Q: The target is a STAS domain-containing protein.

Target sequence: MEDAVPPNGSFEVRRDGAFDVRHLGADGHFALVGELDMGNVDDLFNSLRQAINRGGTITLDLRELTFMDVAGGHAIGVVGGIIAGRGSVVLETPSPMVLKVLMLIGAETFRGVHIAPLLRSA

Starting minibinder: SKEEEVKRMYLEVSKLMEEKEKDKVKEAREIHKELLRAFLEVEDNPENKEEILEKIKEALEEIKKKLKA

Predicted complex (target, then binder):
């Protein structure tokens, strides 16, 4: 009943359009969680700011990204464009839905963005 | 194909919304996001594909009208 006890402070309370960026322990490794859309793309930029400033590879694990719209995909493209020449963004494990959005916007042609082939049809 | 036509319309509307102020496209943005969910489900629901695509196309046309207003 209280299986998912809400944390005190309610920082990551799920709401319509909830989105979180989770550090995965290794430098430049993050998980995107929830729904990335036009309403919260700034959260993506804010969460990745230090990695963008540092450069090098930014790896985004998309396994827990349940929805992404066109603006979300373009925001990833902006990150790639900013660090192109001194790094890149690698997208890992997009769900079939998120992969469809990435293909719809042509994300594999974005400068500095690479889609790992794990979910690409072989 | 109808799927490619709807995809082009979807992206066209997305571009139009990105060119406008956030508060001017608020209602259209909500509808547009729901249309993306429906479009992505088309491949998972092939028996209703044509109907879903037609509904998405009609809604995209309505959004375009609002964006031109």
């Amino acid at each position: 009943m209280e299986d998912a006890v809400p944390p005190n402070g309610s920082f990551e309370v799920r709401r319509d359009g909830a989105f979180d960026v989770r550090h995965l322990g290794a430098d430049g490794h993050f998980a995107l969680v929830g729904e990335l859309d036009m309403g919260n793309v700034d959260d993506l930029f804010n969460s990745l700011r230090q990695a963008i400033n540092r450069g090098g590879t930014i790896t985004l694990d998309l396994r827990e990204l349940t929805f992404m719209d066109v603006a979300g995909g373009h925001a990833i493209g902006v990150v790639g464009g900013i660090i192109a020449g001194r790094g890149s963004v690698v997208l890992e494990t997009p769900s079939p839905m998120v992969l469809k959005v990435l293909m719809l916007i042509g994300a594999e042609t974005f400068r500095g963005v690479h889609i790992a082939p794990l979910l690409r049809s072989a | 194909s109808k799927e490619e036509e709807v995809k082009r319309m979807y992206l066209e509307v997305s571009k139009l919304m990105e060119e406008k102020e956030k508060d001017k496209v608020k209602e259209a943005r909500e509808i547009h996001k729901e249309l993306l969910r429906a479009f992505l489900e088309v491949e998972d629901n092939p028996e209703n594909k044509e109907e879903i695509l037609e509904k998405i196309k009609e809604a995209l046309e309505e959004i375009k009208k609002k964006l031109k207003a």

A: All structures and binding effects here are computed, and would take experiments to confirm.

Q: The binder's K7, in helix 1, rests against target L104. What does K7→N do?

A: The predicted effect is negative, so lysine stays. The variant cannot be placed reliably on the target. Asparagine probably lacks the long hydrocarbon stem that lets lysine cover a leucine.

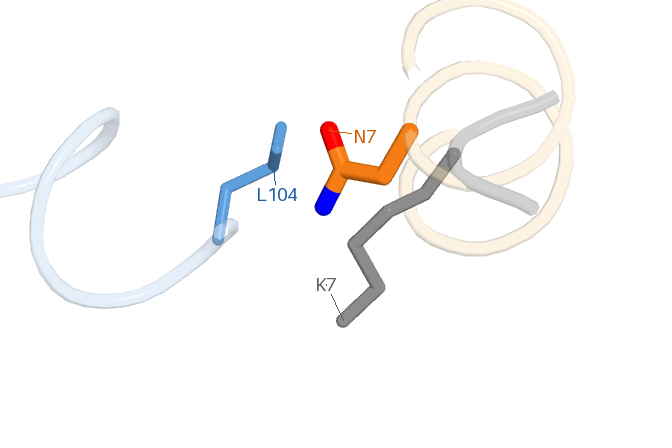
K7→N beside target L104, with the old side chain gray, the new one orange and target residues blue. Each close-up shows one of several predicted models, with close polar atoms joined by dashes; the text counts only contacts that most of the models share.

Q: One turn along, L11 also touches target L104. How does L11→A fare?

A: It ranks lower than the starting design and is dropped. Its binding mode is uncertain, plausibly because alanine is too short to fill this hydrophobic contact.

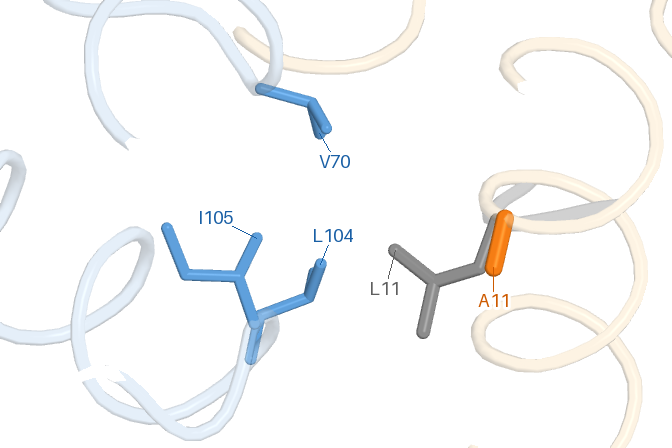
L11→A laid onto the earlier pose, with target V70, L104 and I105.

Q: In helix 2, R29 lies against target M38. What about R29→N?

A: It outperforms the start by a wide margin in silico and becomes the current lead. N29 still touches target M38, while binder E30 no longer sits near the similarly charged target D16. Relief of that repulsion may contribute, and a compact, neutral side chain may fit here more easily.

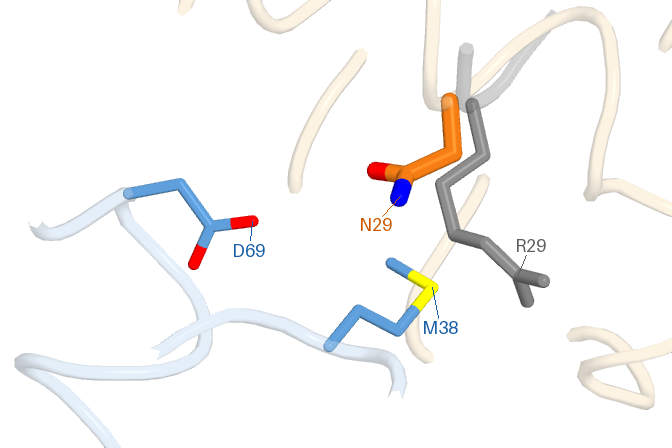
R29→N with target M38 and D69.

Q: H32, in the same helix, has no consistent target contact. What happens with H32→K?

A: It underperforms the current lead in silico, so histidine is kept. Lysine finds no steady partner either, and the contacts leave the decline unexplained.

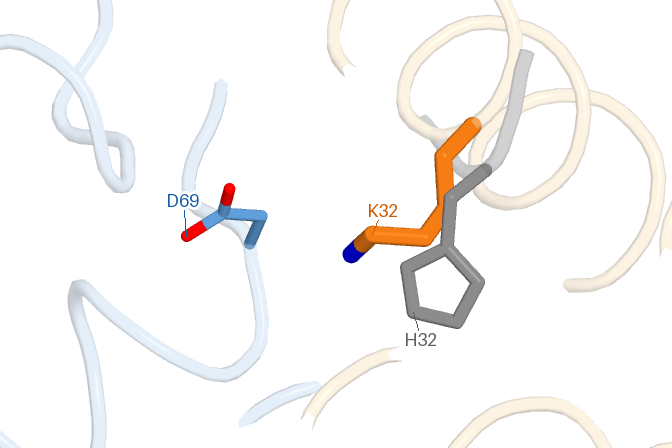
H32→K with target D69.

Q: E18, in helix 1, touches target A71 and hydrogen-bonds to target H74. What does E18→K bring?

A: The predicted effect is strongly negative, and glutamate stays. Lysine makes no lasting contact with the target. It reverses the charge and cannot accept a hydrogen bond, which may be what this site calls for.

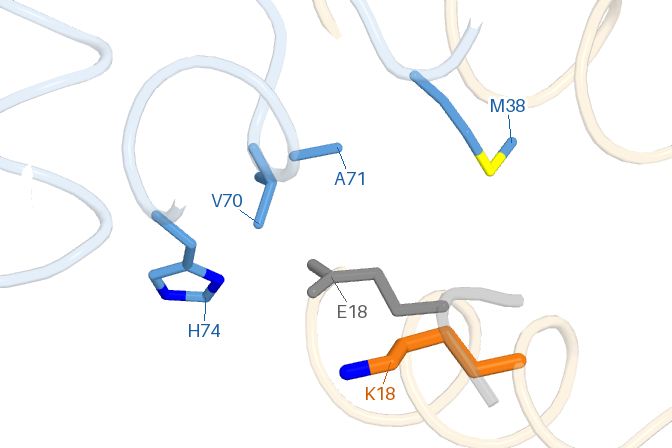
E18→K with target M38, V70, A71 and H74.

Q: And E18→F, replacing that same hydrogen-bonding glutamate?

A: This also ranks far lower than the current lead and is discarded. The ring only grazes target M38. Since a neutral replacement fares badly too, the likely common cause is the loss of glutamate's fit and hydrogen bond.

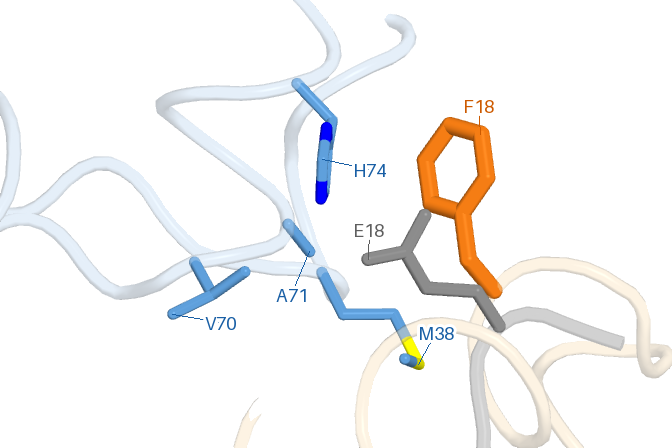
E18→F with target M38, V70, A71 and H74.

Q: Its neighbor M17 leans on target M38. How does M17→A turn out?

A: It ranks far higher, so the current lead now carries both R29→N and M17→A. Alanine has no steady target contact, but the binder shifts position. Binder Y10 gains target L104, binder L11 moves from target L104 to I105, and binder E18 gains target M38. E18 gives up its hydrogen bond to target H74, and binder N29 leaves target M38. Removing the bulky methionine seemingly lets helix 1 settle into a better fit.

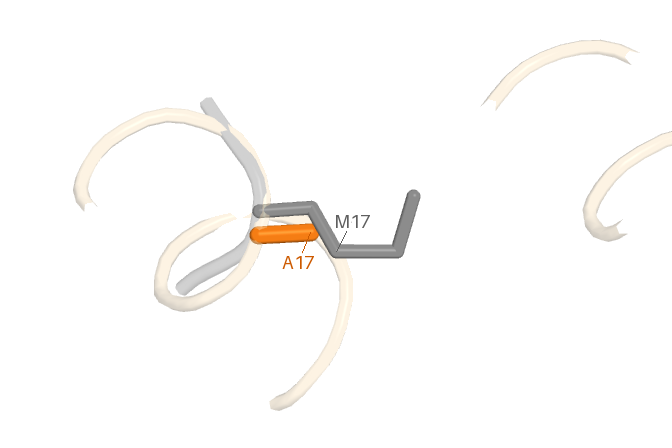
M17→A, with the old binder laid onto the new pose.

Q: L40, in helix 2, now contacts target P96 and K100. What does L40→I do?

A: It underperforms heavily in silico, and leucine is retained. No dependable bound arrangement emerges. Isoleucine is the same size but branches closer to the backbone, so shape probably matters here as well as hydrophobicity.

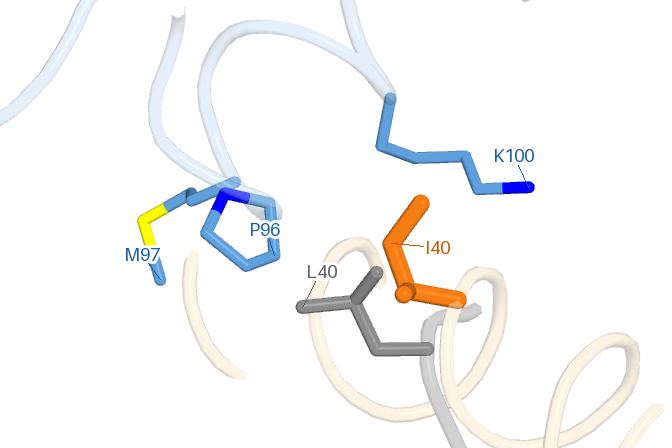
L40→I laid onto the earlier pose, with target P96, M97 and K100.

Q: R37, also in helix 2, just brushes target M97. What comes of R37→D?

A: The predicted effect is neutral, and the current lead stands. Aspartate makes the same glancing contact, suggesting that charge matters little at this position.

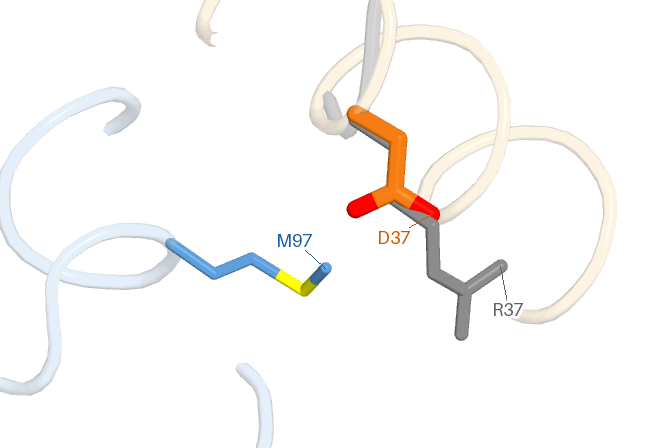
R37→D with target M97.

Q: Next door, A38 has no regular partner on the target. How does the A38→L round go?

A: It ranks about level and is not adopted. Leucine does not engage the target either, so the added bulk presumably lies outside the interface.

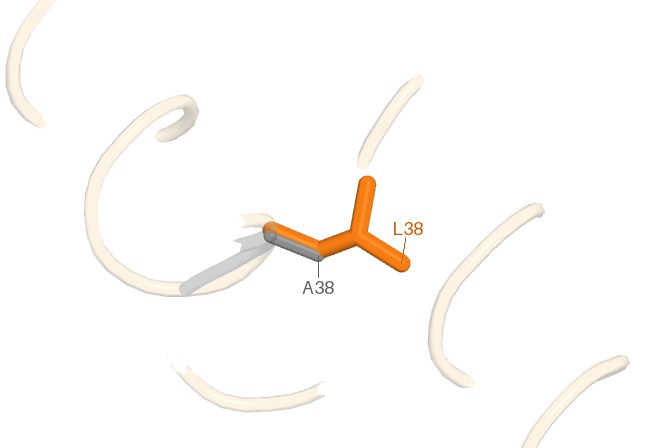
A38→L on the binder.

Q: A59, in helix 3, likewise lacks a steady target contact. What about A59→L?

A: That substitution ranks lower, so alanine remains. Leucine gains no target contact. It might crowd the binder's own helices, but the interface offers no explanation.

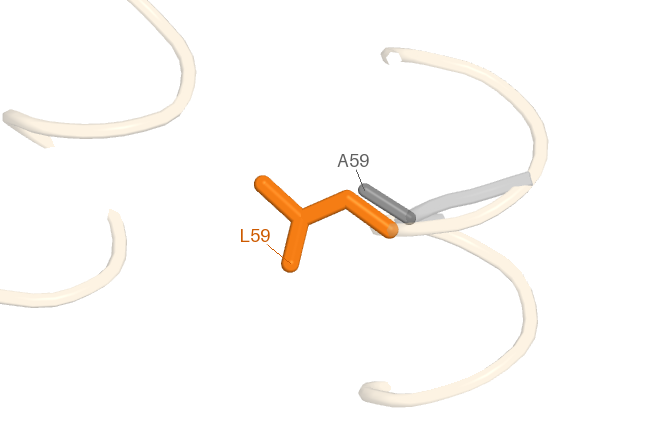
A59→L on the binder.

Q: Back in helix 1, L11 now sits against target I105. What is the effect of L11→G?

A: The predicted effect is large and negative, and leucine stays. As with alanine, the binder's placement becomes uncertain. Both substitutions remove hydrophobic bulk, and glycine may also loosen the helix.

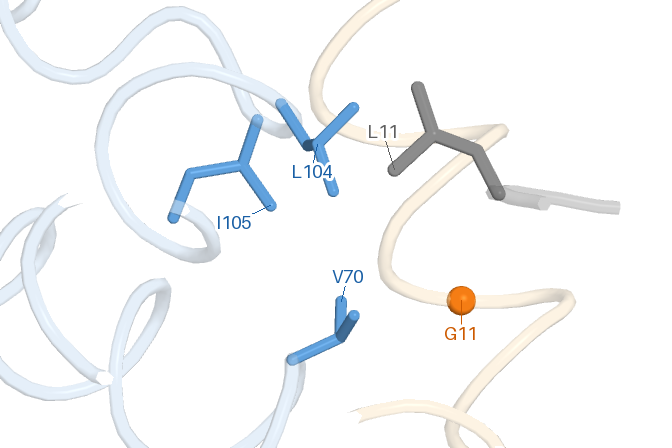
L11→G laid onto the earlier pose, with target V70, L104 and I105.

Q: E30, in helix 2, lies near target E35, another negative charge. How does E30→T compare?

A: It roughly ties with the current lead and is not carried forward. Threonine has no steady target contact, so the like-charge pairing disappears, and binder R37 settles against target M97. That repulsion apparently costs little.

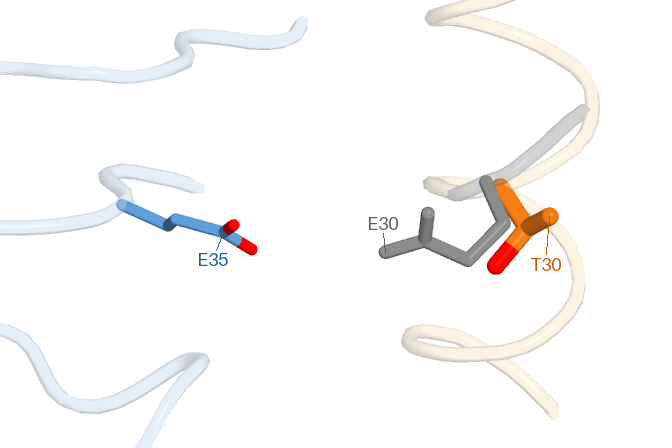
E30→T with target E35.

Q: Returning to binder R37 and its light touch on target M97, what does R37→V do?

A: The ranking is essentially unchanged, and arginine is kept. Valine also skims target M97, while binder N29 picks up contact with target D37. With basic, acidic and hydrophobic residues faring alike, position 37 looks tolerant.

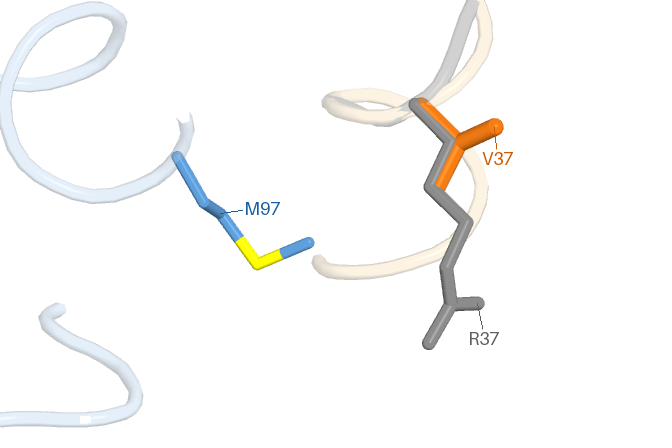
R37→V with target M97.

Q: Y10, in helix 1, spans target V70 and L104. What happens with Y10→M?

A: It ranks far lower and is set aside. The variant has no trustworthy position on the target. A flexible methionine probably cannot replace the broad, rigid ring across these hydrophobic side chains.

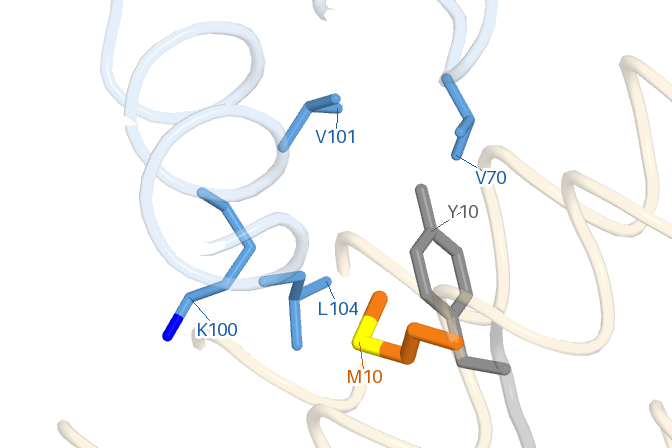
Y10→M laid onto the earlier pose, with target V70, K100, V101 and L104.

Q: E43, in helix 2, forms a salt bridge with target K100. How does E43→M do?

A: In silico it greatly underperforms the current lead, so glutamate stays. The modelled complex is no longer well defined. The likely reason is that uncharged methionine cannot form the salt bridge.

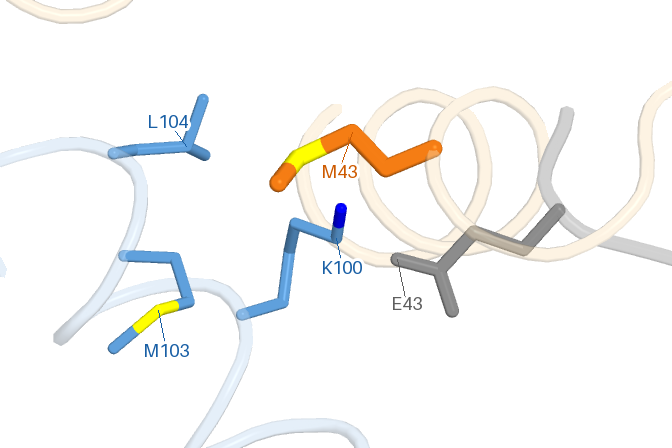
E43→M laid onto the earlier pose, with target K100, M103 and L104.

Q: Which design comes out best overall?

A: The one carrying R29→N and M17→A. It ranks far higher than the start, and its interface is predicted with confidence.

Final sequence: SKEEEVKRMYLEVSKLAEEKEKDKVKEANEIHKELLRAFLEVEDNPENKEEILEKIKEALEEIKKKLKA

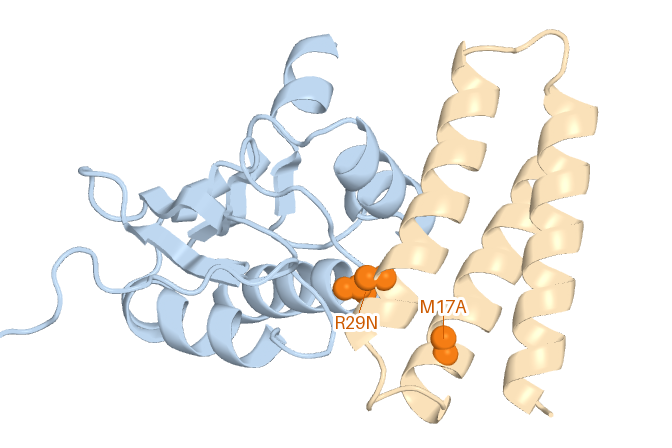
The whole final complex, with the target pale blue, the binder pale orange and the side chains changed by M17→A and R29→N as orange spheres.

Q: What does this target want from a binder?

A: The predictions favor well-shaped hydrophobic contacts from helices 1 and 2, flanked by polar ones. On helix 1, that means an aromatic Y10 over target V70 and L104, a full-sized L11 against target I105, and the long stem of K7 on target L104. A small residue is favored at binder position 17, and glutamate at 18, where it finally touches target M38 and hydrogen-bonds to the backbone of target A71.

On helix 2, they favor L40 against target P96 and K100, an acidic E43 paired with target K100, and a compact, polar N29, which in the final model hydrogen-bonds to target D37 and touches target F67. Binder H32, preferred over lysine, ends up against target F67 and D69. Binder L36 and F39 add hydrophobic contact, and binder K26 and K33 form salt bridges with target D37 and E35 respectively, though no round tests these positions.

The substitutions tried at binder positions 30, 37 and 38 make little difference. The predictions argue against shortening the binder's K7 or L11, removing the ring of Y10, moving the branch of L40, replacing E18 or E43 with non-acidic residues, or putting bulk at 17 or 59.